# Reading the interface between a minibinder and a flax phytocyanin domain

The surface this binder covers is a patchwork of loops and helical segments, where hydrophobic side chains lie among glycines and polar or charged groups. It belongs to a phytocyanin domain-containing protein from Linum, the flax genus. All structures and binding outcomes here are computed predictions, and none comes from an assay.

Target sequence: MEQSCFVSSAITALLLLLVHGQSLFAGATTYTVGGLDGWTMEQAKIWPKGKSFKAGDYLEFTYNYEFVNVITTAKKTEYDQCKLPVFGIYQSGRDFIRLHRGHNYFFSGMGGQCQLGFKMAIFAE

Starting binder, 92 residues: SKEALAKRLAPKIKDPKKRKSYEKGLEAVKELDAGKDPDEVLRKHGRDVAFFNPKFPELVLEELGDAGKEIGKEAILAYEKYNKIYQRLKAQ

The predicted pose of the binder on its target:
Amino acid sequence: MEQSCFVSSAITALLLLLVHGQSLFAGATTYTVGGLDGWTMEQAKIWPKGKSFKAGDYLEFTYNYEFVNVITTAKKTEYDQCKLPVFGIYQSGRDFIRLHRGHNYFFSGMGGQCQLGFKMAIFAE
Amino acid sequence: SKEALAKRLAPKIKDPKKRKSYEKGLEAVKELDAGKDPDEVLRKHGRDVAFFNPKFPELVLEELGDAGKEIGKEAILAYEKYNKIYQRLKAQ
Repeated sequence: MEQSCFVSSAITALLLLLVHGQSLFAGATTYTVGGLDGWTMEQAKIWPKGKSFKAGDYLEFTYNYEFVNVITTAKKTEYDQCKLPVFGIYQSGRDFIRLHRGHNYFFSGMGGQCQLGFKMAIFAE
Repeated sequence: SKEALAKRLAPKIKDPKKRKSYEKGLEAVKELDAGKDPDEVLRKHGRDVAFFNPKFPELVLEELGDAGKEIGKEAILAYEKYNKIYQRLKAQ
């Protein structure tokens, strides 16, 4: 009688751990920003609409490094003011950037581009 | 129109080298929009065409302030539309 109750509780606890463990061990999703168009000012505006992002996911940025770059920051003031951070400057032409929980801000720091609207805000749960 | 805006703003670009680059860029975009062969258009106007110069958005904001914003946006959009052709031509 009590052995049956203990087994049922243990199975329930194991199932809860498996469900939570599977969530913790679920692989990161990688999104290609702008799809085939890549990292562009137009895609920065439209691409994130209707998408849901999670902390630990990756964004892939593809672009011509002679014309644009990728700046990432968690600080809204740097994003709003197009201010270059000390870290989070990418210029390789293909970058994978991990999403932090909360607000993730991206822009092109090449001269004038951010001020002209080349910026993207992503919220990750 | 892009042509009307360009004619208004080109004389305000005081550096003659930058002004020439801007004017060449406008002509190249006009020819591309008219359906001319992209390879021929970009060879004719060269790789320093303003709409494909990464420093041009900064230049128009410095020279024109807020009045240069629309031109700067047009330059980025023209690059985005024709960048694959530009990439091929710069390798030559």

The starting binder meets the target with two helices. Helix 3 lies against the target's Glu66, Phe67, Gly111, Gly112 and Leu116. Helix 4 shares some of that ground and extends to the target's Thr40, Met41 and Glu42. Each round makes one mutation in the current lead, meaning the best binder so far, and compares the two.

## Round 1: p.Asn53Tyr

Problem: If p.Asn53Tyr in helix 3 is the only difference from the starting binder, does predicted binding stay the same?

Solution: No, it is predicted to increase, and the variant becomes the current lead. Asn53 only grazes the target's Phe67, and the larger tyrosine finds no steady partner. Binder Pro57 also leaves target Gly112, and binder Tyr79 loses its hydrogen bond to target Asn64. These contacts do not explain the gain.

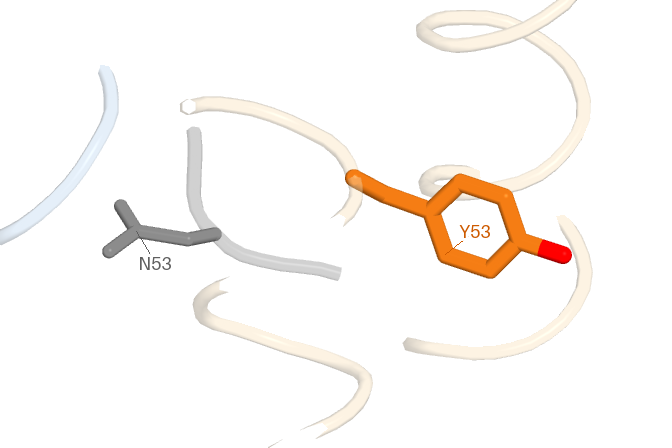
The p.Asn53Tyr site with the old binder laid onto the new pose, old side chain gray and new one orange; target residues, blue in close-ups, are too distant to appear. Each close-up shows one of several predicted models, with close polar atoms joined by dashes; only those that persist from model to model count as bonds in the text.

## Round 2: p.Glu58Ile

Problem: Could p.Glu58Ile in helix 3 strengthen the binder's hold?

Solution: No, it is predicted to weaken binding, so Glu58 stays. Both side chains rest against the target's Gly111. Glycine offers no side chain to bury an isoleucine against, so a polar residue may suit this spot better.

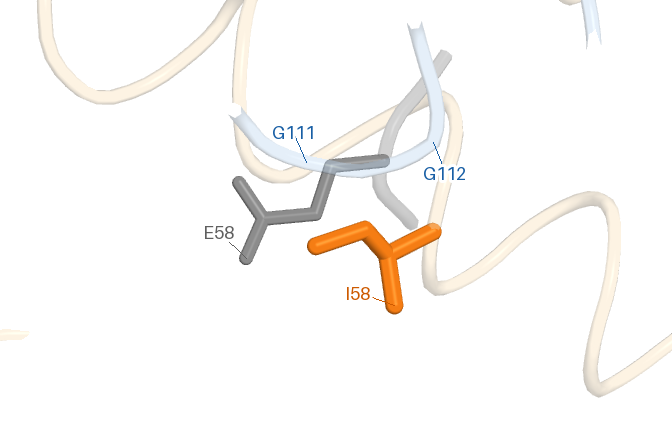
The p.Glu58Ile site beside target Gly111 and Gly112.

## Round 3: p.Ala50Tyr

Problem: True or false: with p.Ala50Tyr in helix 3, the binder is expected to bind less well than the current lead.

Solution: False; predicted binding is about as good, and Ala50 is retained. Alanine scarcely reaches the target's Phe67, whereas tyrosine lies against both Phe67 and Asn64 and hydrogen-bonds to the latter. Extra contacts do not necessarily make a better design.

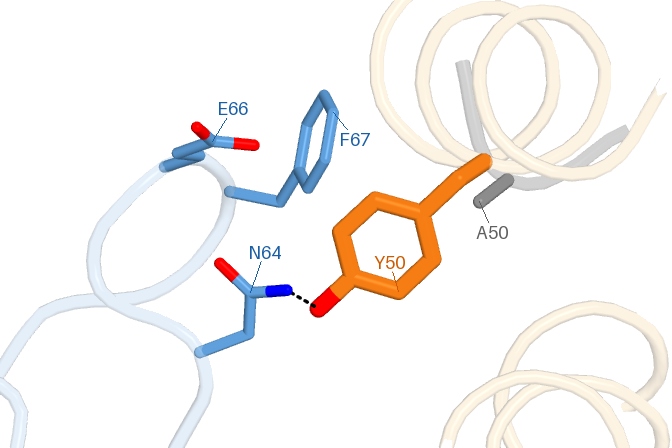
The p.Ala50Tyr site with target Asn64, Glu66 and Phe67.

## Round 4: p.Lys73Ser

Problem: Is the effect of p.Lys73Ser, in helix 4, on computed affinity positive, negative or null?

Solution: Essentially null in the prediction, so the lead keeps Lys73. The long lysine leans on the target's Leu116, while the short serine hydrogen-bonds to that residue's backbone. One interaction may offset the other, or the position may matter little.

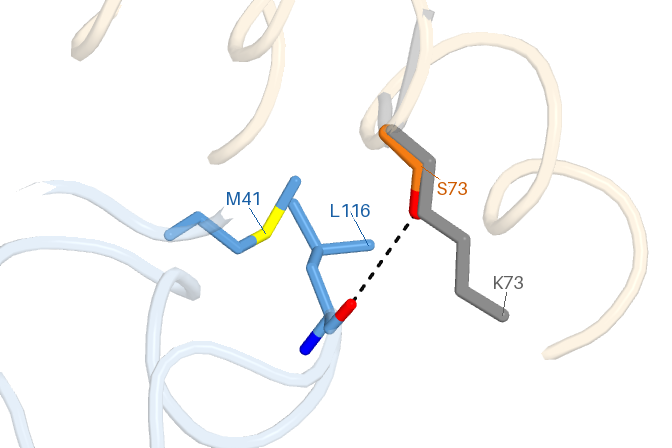
The p.Lys73Ser site near target Met41 and Leu116.

## Round 5: p.Glu80Thr

Problem: What verdict would you give p.Glu80Thr in helix 4?

Solution: Strongly unfavourable; predicted binding falls sharply, and the mutation is dropped. Glu80 nestles against the target's Thr40 and Met41 and hydrogen-bonds to the backbone of Met41 and Glu42, despite Glu42's like charge. Threonine keeps only the Thr40 contact, probably being too short to reach that backbone. New packing elsewhere, on target Phe67 and Asn64, does not compensate.

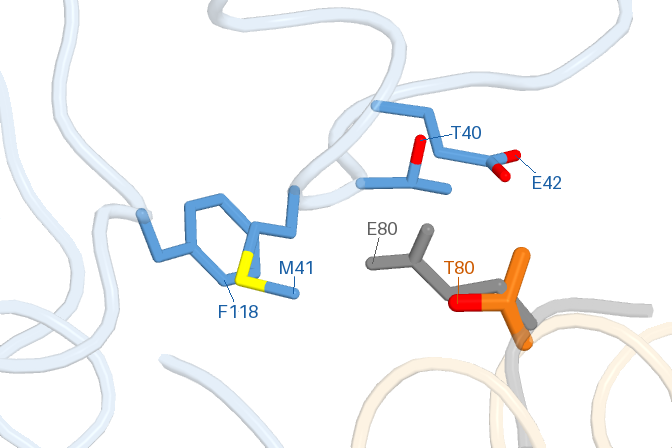
The p.Glu80Thr site among target Thr40, Met41, Glu42 and Phe118.

## Round 6: p.Leu77Tyr

Problem: With p.Leu77Tyr in helix 4 as the sole change to the current lead, does modelled binding remain the same?

Solution: No, modelled binding rises, and Tyr77 joins the lead. Leucine touches the target's Met41; tyrosine keeps that contact and extends to Glu42. A side chain with a polar tip plausibly suits this boundary between hydrophobic and charged surface.

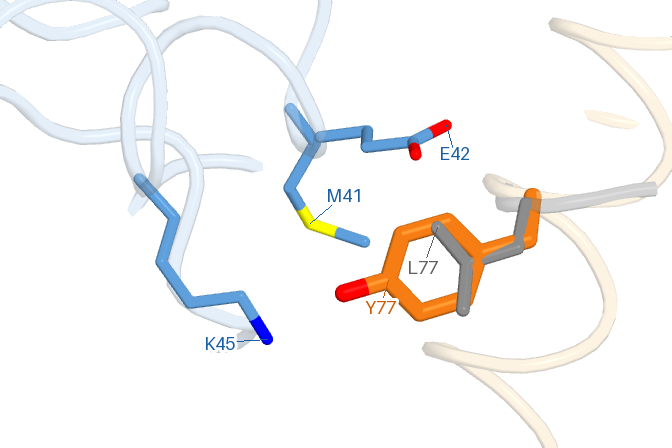
The p.Leu77Tyr site with target Met41, Glu42 and Lys45.

## Round 7: p.Glu80Leu

Problem: Could p.Glu80Leu in helix 4 boost affinity for the target?

Solution: No, predicted binding is far worse, and Glu80 stays. The variant cannot be placed on the target with confidence, so its contacts are unknown. Leucine's side chain cannot make glutamate's hydrogen bonds to the backbone of target Met41 and Glu42, which suggests that hydrophobic bulk is no substitute for them.

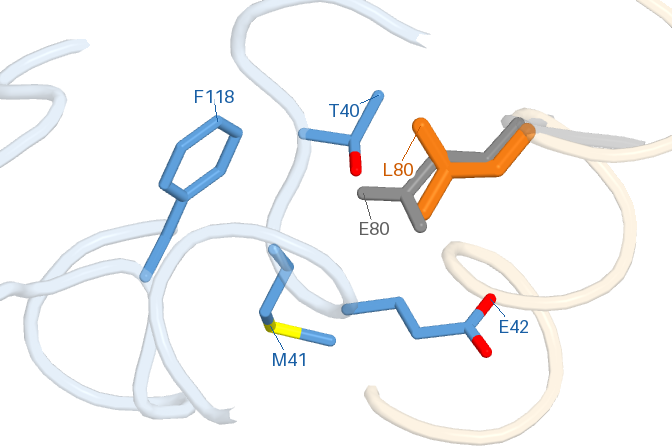
The p.Glu80Leu variant laid onto the earlier design's pose, with target Thr40, Met41, Glu42 and Phe118.

## Round 8: p.Ile76Trp

Problem: True or false: p.Ile76Trp in helix 4 leaves predicted binding below that of the current lead.

Solution: False; the two are predicted to bind about equally, and Ile76 remains. Isoleucine contacts the target's Met41, and tryptophan adds Val68, Gln113 and Phe118. However, binder Lys69 and Lys73 lose target Leu116, and binder Tyr79 loses target Phe67. The large ring seems to gain ground at its neighbours' expense.

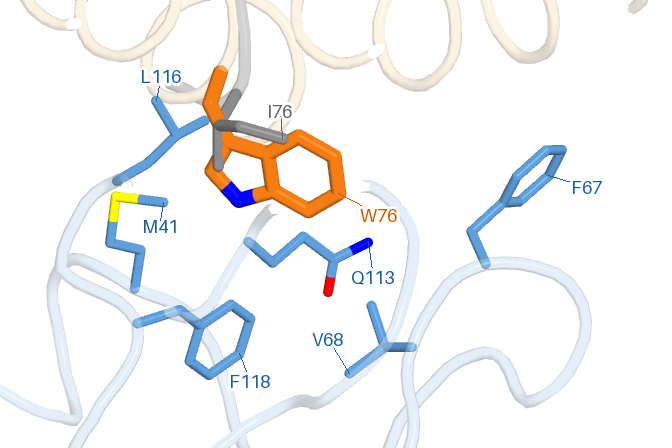
The p.Ile76Trp site among target Met41, Phe67, Val68, Gln113, Leu116 and Phe118.

## Round 9: p.Pro54Val

Problem: Does p.Pro54Val in helix 3 have a positive, negative or null effect on affinity?

Solution: Positive; the predicted gain is large, and Val54 is carried forward. Both residues sit against the target's Phe67. Nearby, binder Tyr53 now meets Phe67, binder Ile76 meets target Leu116, and binder Asn83 hydrogen-bonds to target Asn64, although binder Glu80 loses its bond to the backbone of target Glu42. Replacing proline frees the backbone and restores its amide hydrogen, which may let the helices settle better while a compact hydrophobic group stays on the ring.

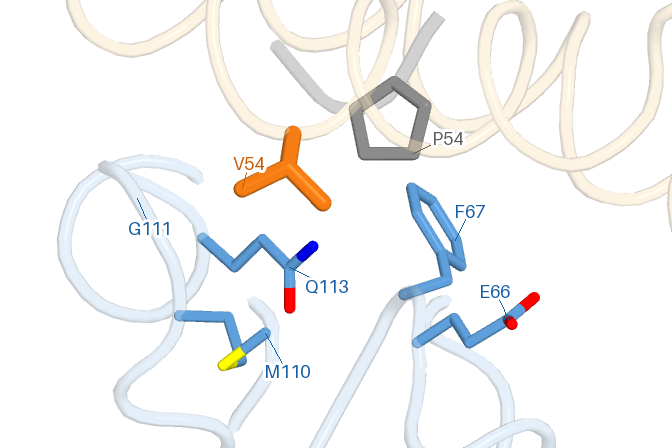
The p.Pro54Val site with target Glu66, Phe67, Met110, Gly111 and Gln113.

## Round 10: p.Leu61Ser

Problem: How would you judge p.Leu61Ser in helix 3?

Solution: Unfavourable; computed binding goes down, so Leu61 is kept. Leucine covers the target's Gly112 and Leu116, while the small, polar serine just brushes Leu116. Lost hydrophobic packing is the likely cost.

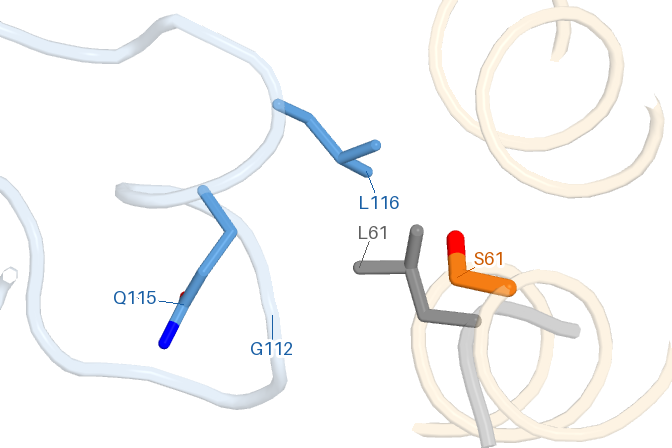
The p.Leu61Ser site facing target Gly112, Gln115 and Leu116.

## Round 11: p.Ala50Ile

Problem: If only p.Ala50Ile in helix 3 separates a variant from the current lead, is binding expected to stay the same?

Solution: Yes, the prediction is about level, and the mutation is not adopted. Isoleucine makes the contact with target Phe67 that alanine nearly misses, and binder Tyr79 gains target Val68. In exchange, binder Tyr53 leaves Phe67 and binder Ile76 leaves target Gln113 and Leu116, so gains and losses may cancel.

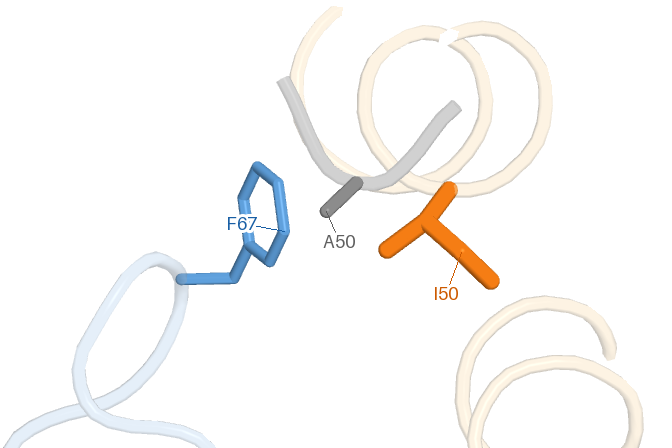
The p.Ala50Ile site beside target Phe67.

## Round 12: p.Glu58Gln

Problem: Might p.Glu58Gln in helix 3 tighten binding?

Solution: No, binding is predicted to stay about level, and the lead is unchanged. Glutamine rests on the target's Gly111 as glutamate does. Set beside the loss with isoleucine, this suggests that polarity or an unbranched shape near the backbone matters more than negative charge.

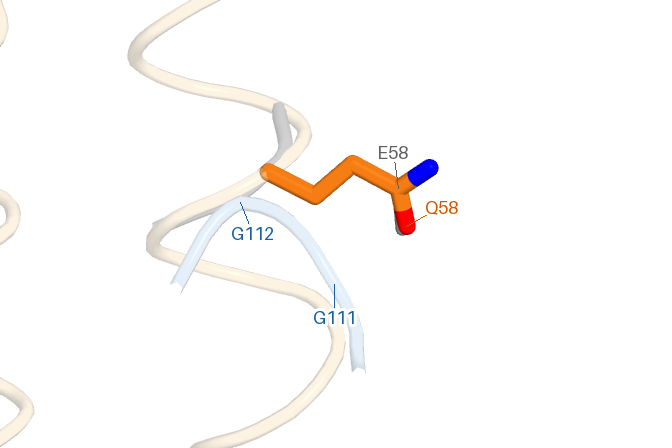
The p.Glu58Gln site with target Gly111 and Gly112.

## Round 13: p.Val54Arg

Problem: True or false: with p.Val54Arg in helix 3, the binder falls behind the current lead in modelled affinity.

Solution: True, it is predicted to bind less well, and Val54 stays. Arginine preserves valine's contact with target Phe67, reaches Met110 and hydrogen-bonds to the backbone of Glu66. Meanwhile, target Asn64 trades its contacts with binder Asn83 and Gln87 for a hydrogen bond with binder Tyr79, and binder Glu80 comes near the like charge of target Glu42. Accommodating a long, charged side chain may cost more than its contacts return.

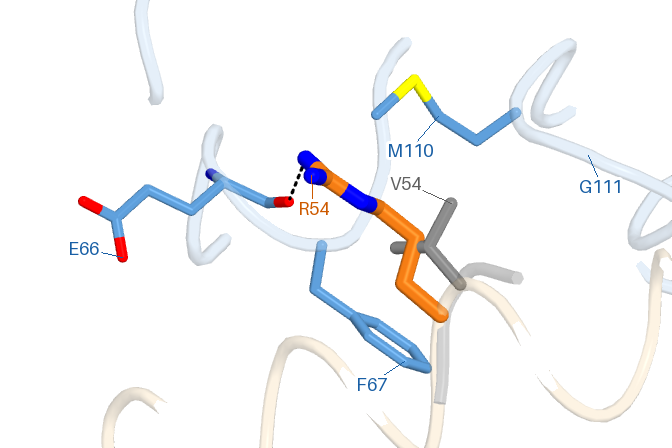
The p.Val54Arg site among target Glu66, Phe67, Met110 and Gly111.

## Round 14: p.Leu61Trp

Problem: Positive, negative or null: what does p.Leu61Trp in helix 3 do to affinity?

Solution: Negative, with a large predicted loss, so the mutation is discarded. Tryptophan still touches the target's Gly112 but meets Gln115 instead of Leu116. Among other shifts, binder Lys69 also loses Leu116, and the hydrogen bond from binder Asn83 to target Asn64 disappears. With serine apparently too small and tryptophan too bulky, this position seems to select for size.

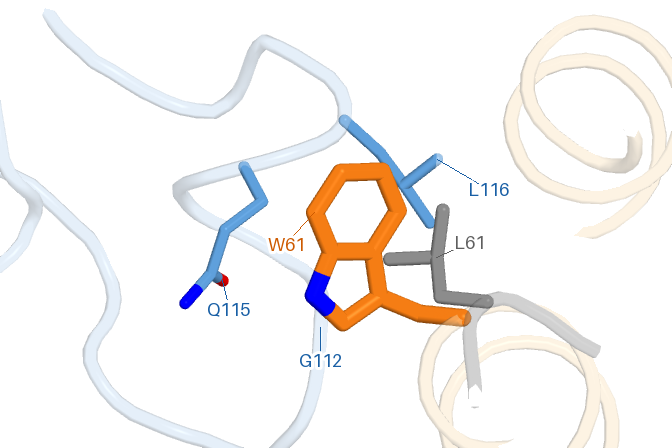
The p.Leu61Trp site against target Gly112, Gln115 and Leu116.

## Round 15: p.Tyr77Gln

Problem: What is your verdict on p.Tyr77Gln in helix 4?

Solution: Neutral; predicted binding is roughly flat, and Tyr77 remains. Tyrosine spans the target's Met41 and Glu42, whereas glutamine only skims Met41. Elsewhere some contacts vanish and others form, including those of binder Ala50 and Phe51 with target Phe67. The aromatic ring appears dispensable, so tyrosine's earlier advantage over leucine may owe something to polarity.

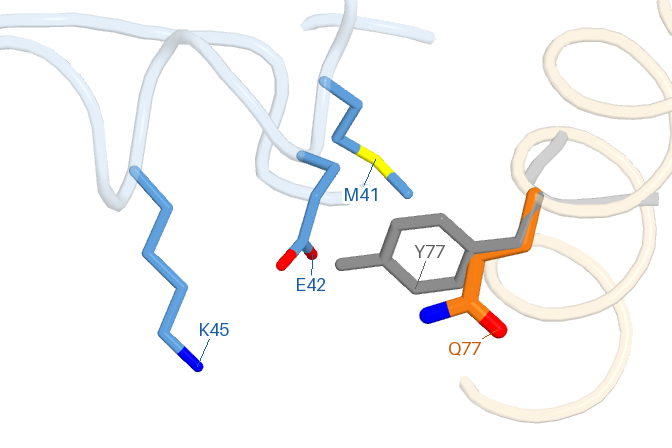
The p.Tyr77Gln site near target Met41, Glu42 and Lys45.

## Round 16: p.Ala50Leu

Problem: If p.Ala50Leu in helix 3 is the only change to the current lead, does computed binding hold steady?

Solution: No, computed binding increases, and Leu50 enters the lead. Leucine lies against target Phe67, which alanine hardly reaches, and binder Arg47 and Phe51 join it there. The other gains and losses match those seen with isoleucine. Since tyrosine and isoleucine also reach Phe67 without benefit, leucine's particular shape or its strong preference for helices may make the difference.

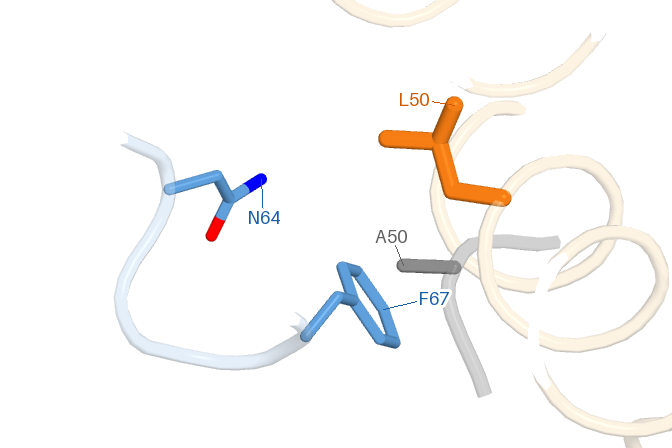
The p.Ala50Leu site with target Asn64 and Phe67.

## Round 17: p.Phe51Tyr

Problem: Could p.Phe51Tyr in helix 3 improve the binder's grip?

Solution: No, expected binding is much the same, so Phe51 is retained. Either ring contacts the target's Phe67, and the added hydroxyl picks up no hydrogen bond to the target.

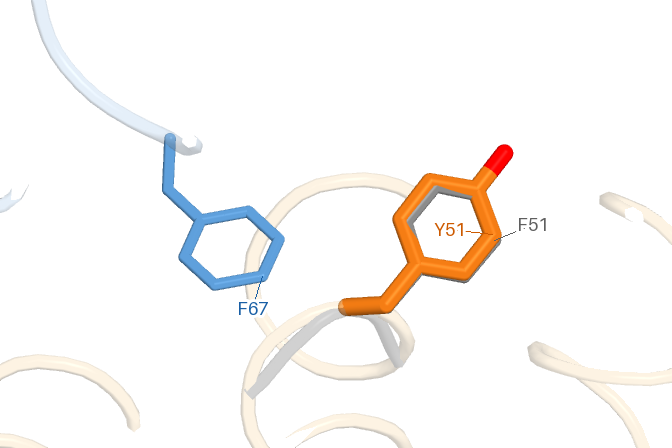
The p.Phe51Tyr site next to target Phe67.

## Round 18: p.Phe51Thr

Problem: True or false: p.Phe51Thr in helix 3 lowers predicted affinity relative to the current lead.

Solution: False; the variant is predicted to bind about as well, and the lead stands. The smaller threonine all but loses target Phe67, and binder Arg47 also comes off that ring, while binder Ile76 regains target Gln113. The packing of Phe51 and Arg47 therefore looks optional, making it a doubtful explanation for the benefit of Leu50.

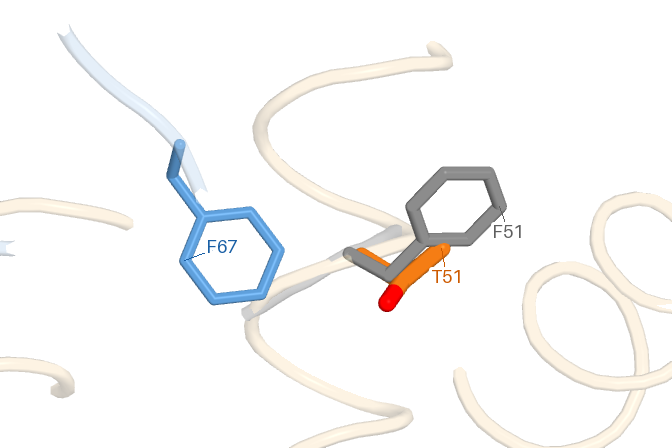
The p.Phe51Thr site with target Phe67.

## Round 19: p.Lys73Gln

Problem: Is the effect of p.Lys73Gln in helix 4 positive, negative or null?

Solution: Null; modelled affinity hardly moves, and Lys73 stays. Glutamine preserves lysine's contacts with the target's Met41 and Leu116 and adds a hydrogen bond to the Leu116 backbone. As with serine, that bond brings no evident advantage.

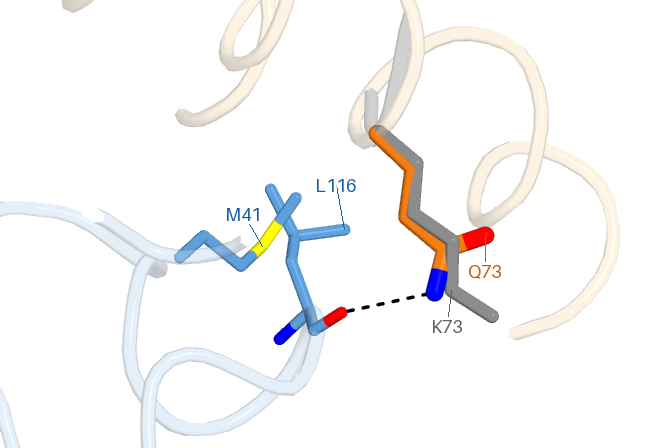
The p.Lys73Gln site beside target Met41 and Leu116.

## The final binder

The best design overall is the lead from round 16, carrying p.Ala50Leu, p.Asn53Tyr, p.Pro54Val and p.Leu77Tyr. It is predicted to bind far better than the starting binder, and its interface is modelled with confidence.

Final sequence: SKEALAKRLAPKIKDPKKRKSYEKGLEAVKELDAGKDPDEVLRKHGRDVLFFYVKFPELVLEELGDAGKEIGKEAIYAYEKYNKIYQRLKAQ

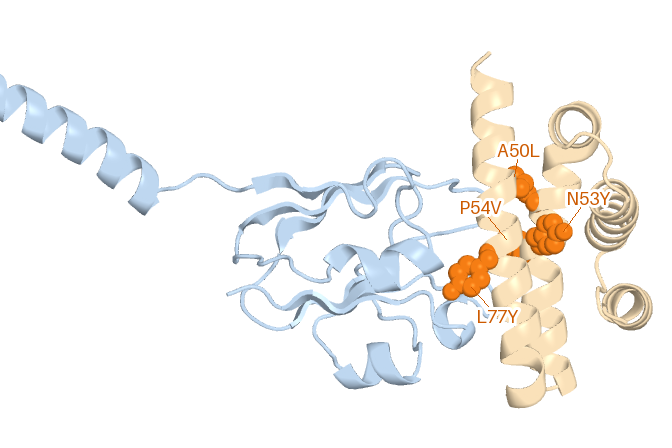
The whole final complex, with the target pale blue, the binder pale orange and the side chains that differ from the start as orange spheres.

## What this target wants from a binder

The predictions favour a binder that holds three patches. At target Phe67, they favour aliphatic side chains: leucine at binder position 50, and valine rather than proline or arginine at 54. Over target Gly112 and Leu116, they favour a medium-sized hydrophobic residue, leucine, at binder position 61. At the backbone around target Met41, they favour glutamate at binder position 80, probably for its reach and its ability to accept hydrogen bonds.

Around these patches, the predictions favour glutamate or glutamine at binder position 58, tyrosine or glutamine at 77, and, for unclear reasons, tyrosine at 53. Positions 51, 73 and 76 tolerate the replacements tried without gaining from them. The final model also has salt bridges from binder Arg47 to target Glu66 and from binder Lys84 to target Asp37, though neither binder residue is tested by mutation.

The changes to avoid are a shorter or hydrophobic residue at binder position 80, a much smaller or larger one at 61, and isoleucine at 58. Across these rounds, the predictions favour a side chain that fits its patch over one that simply touches more of the target.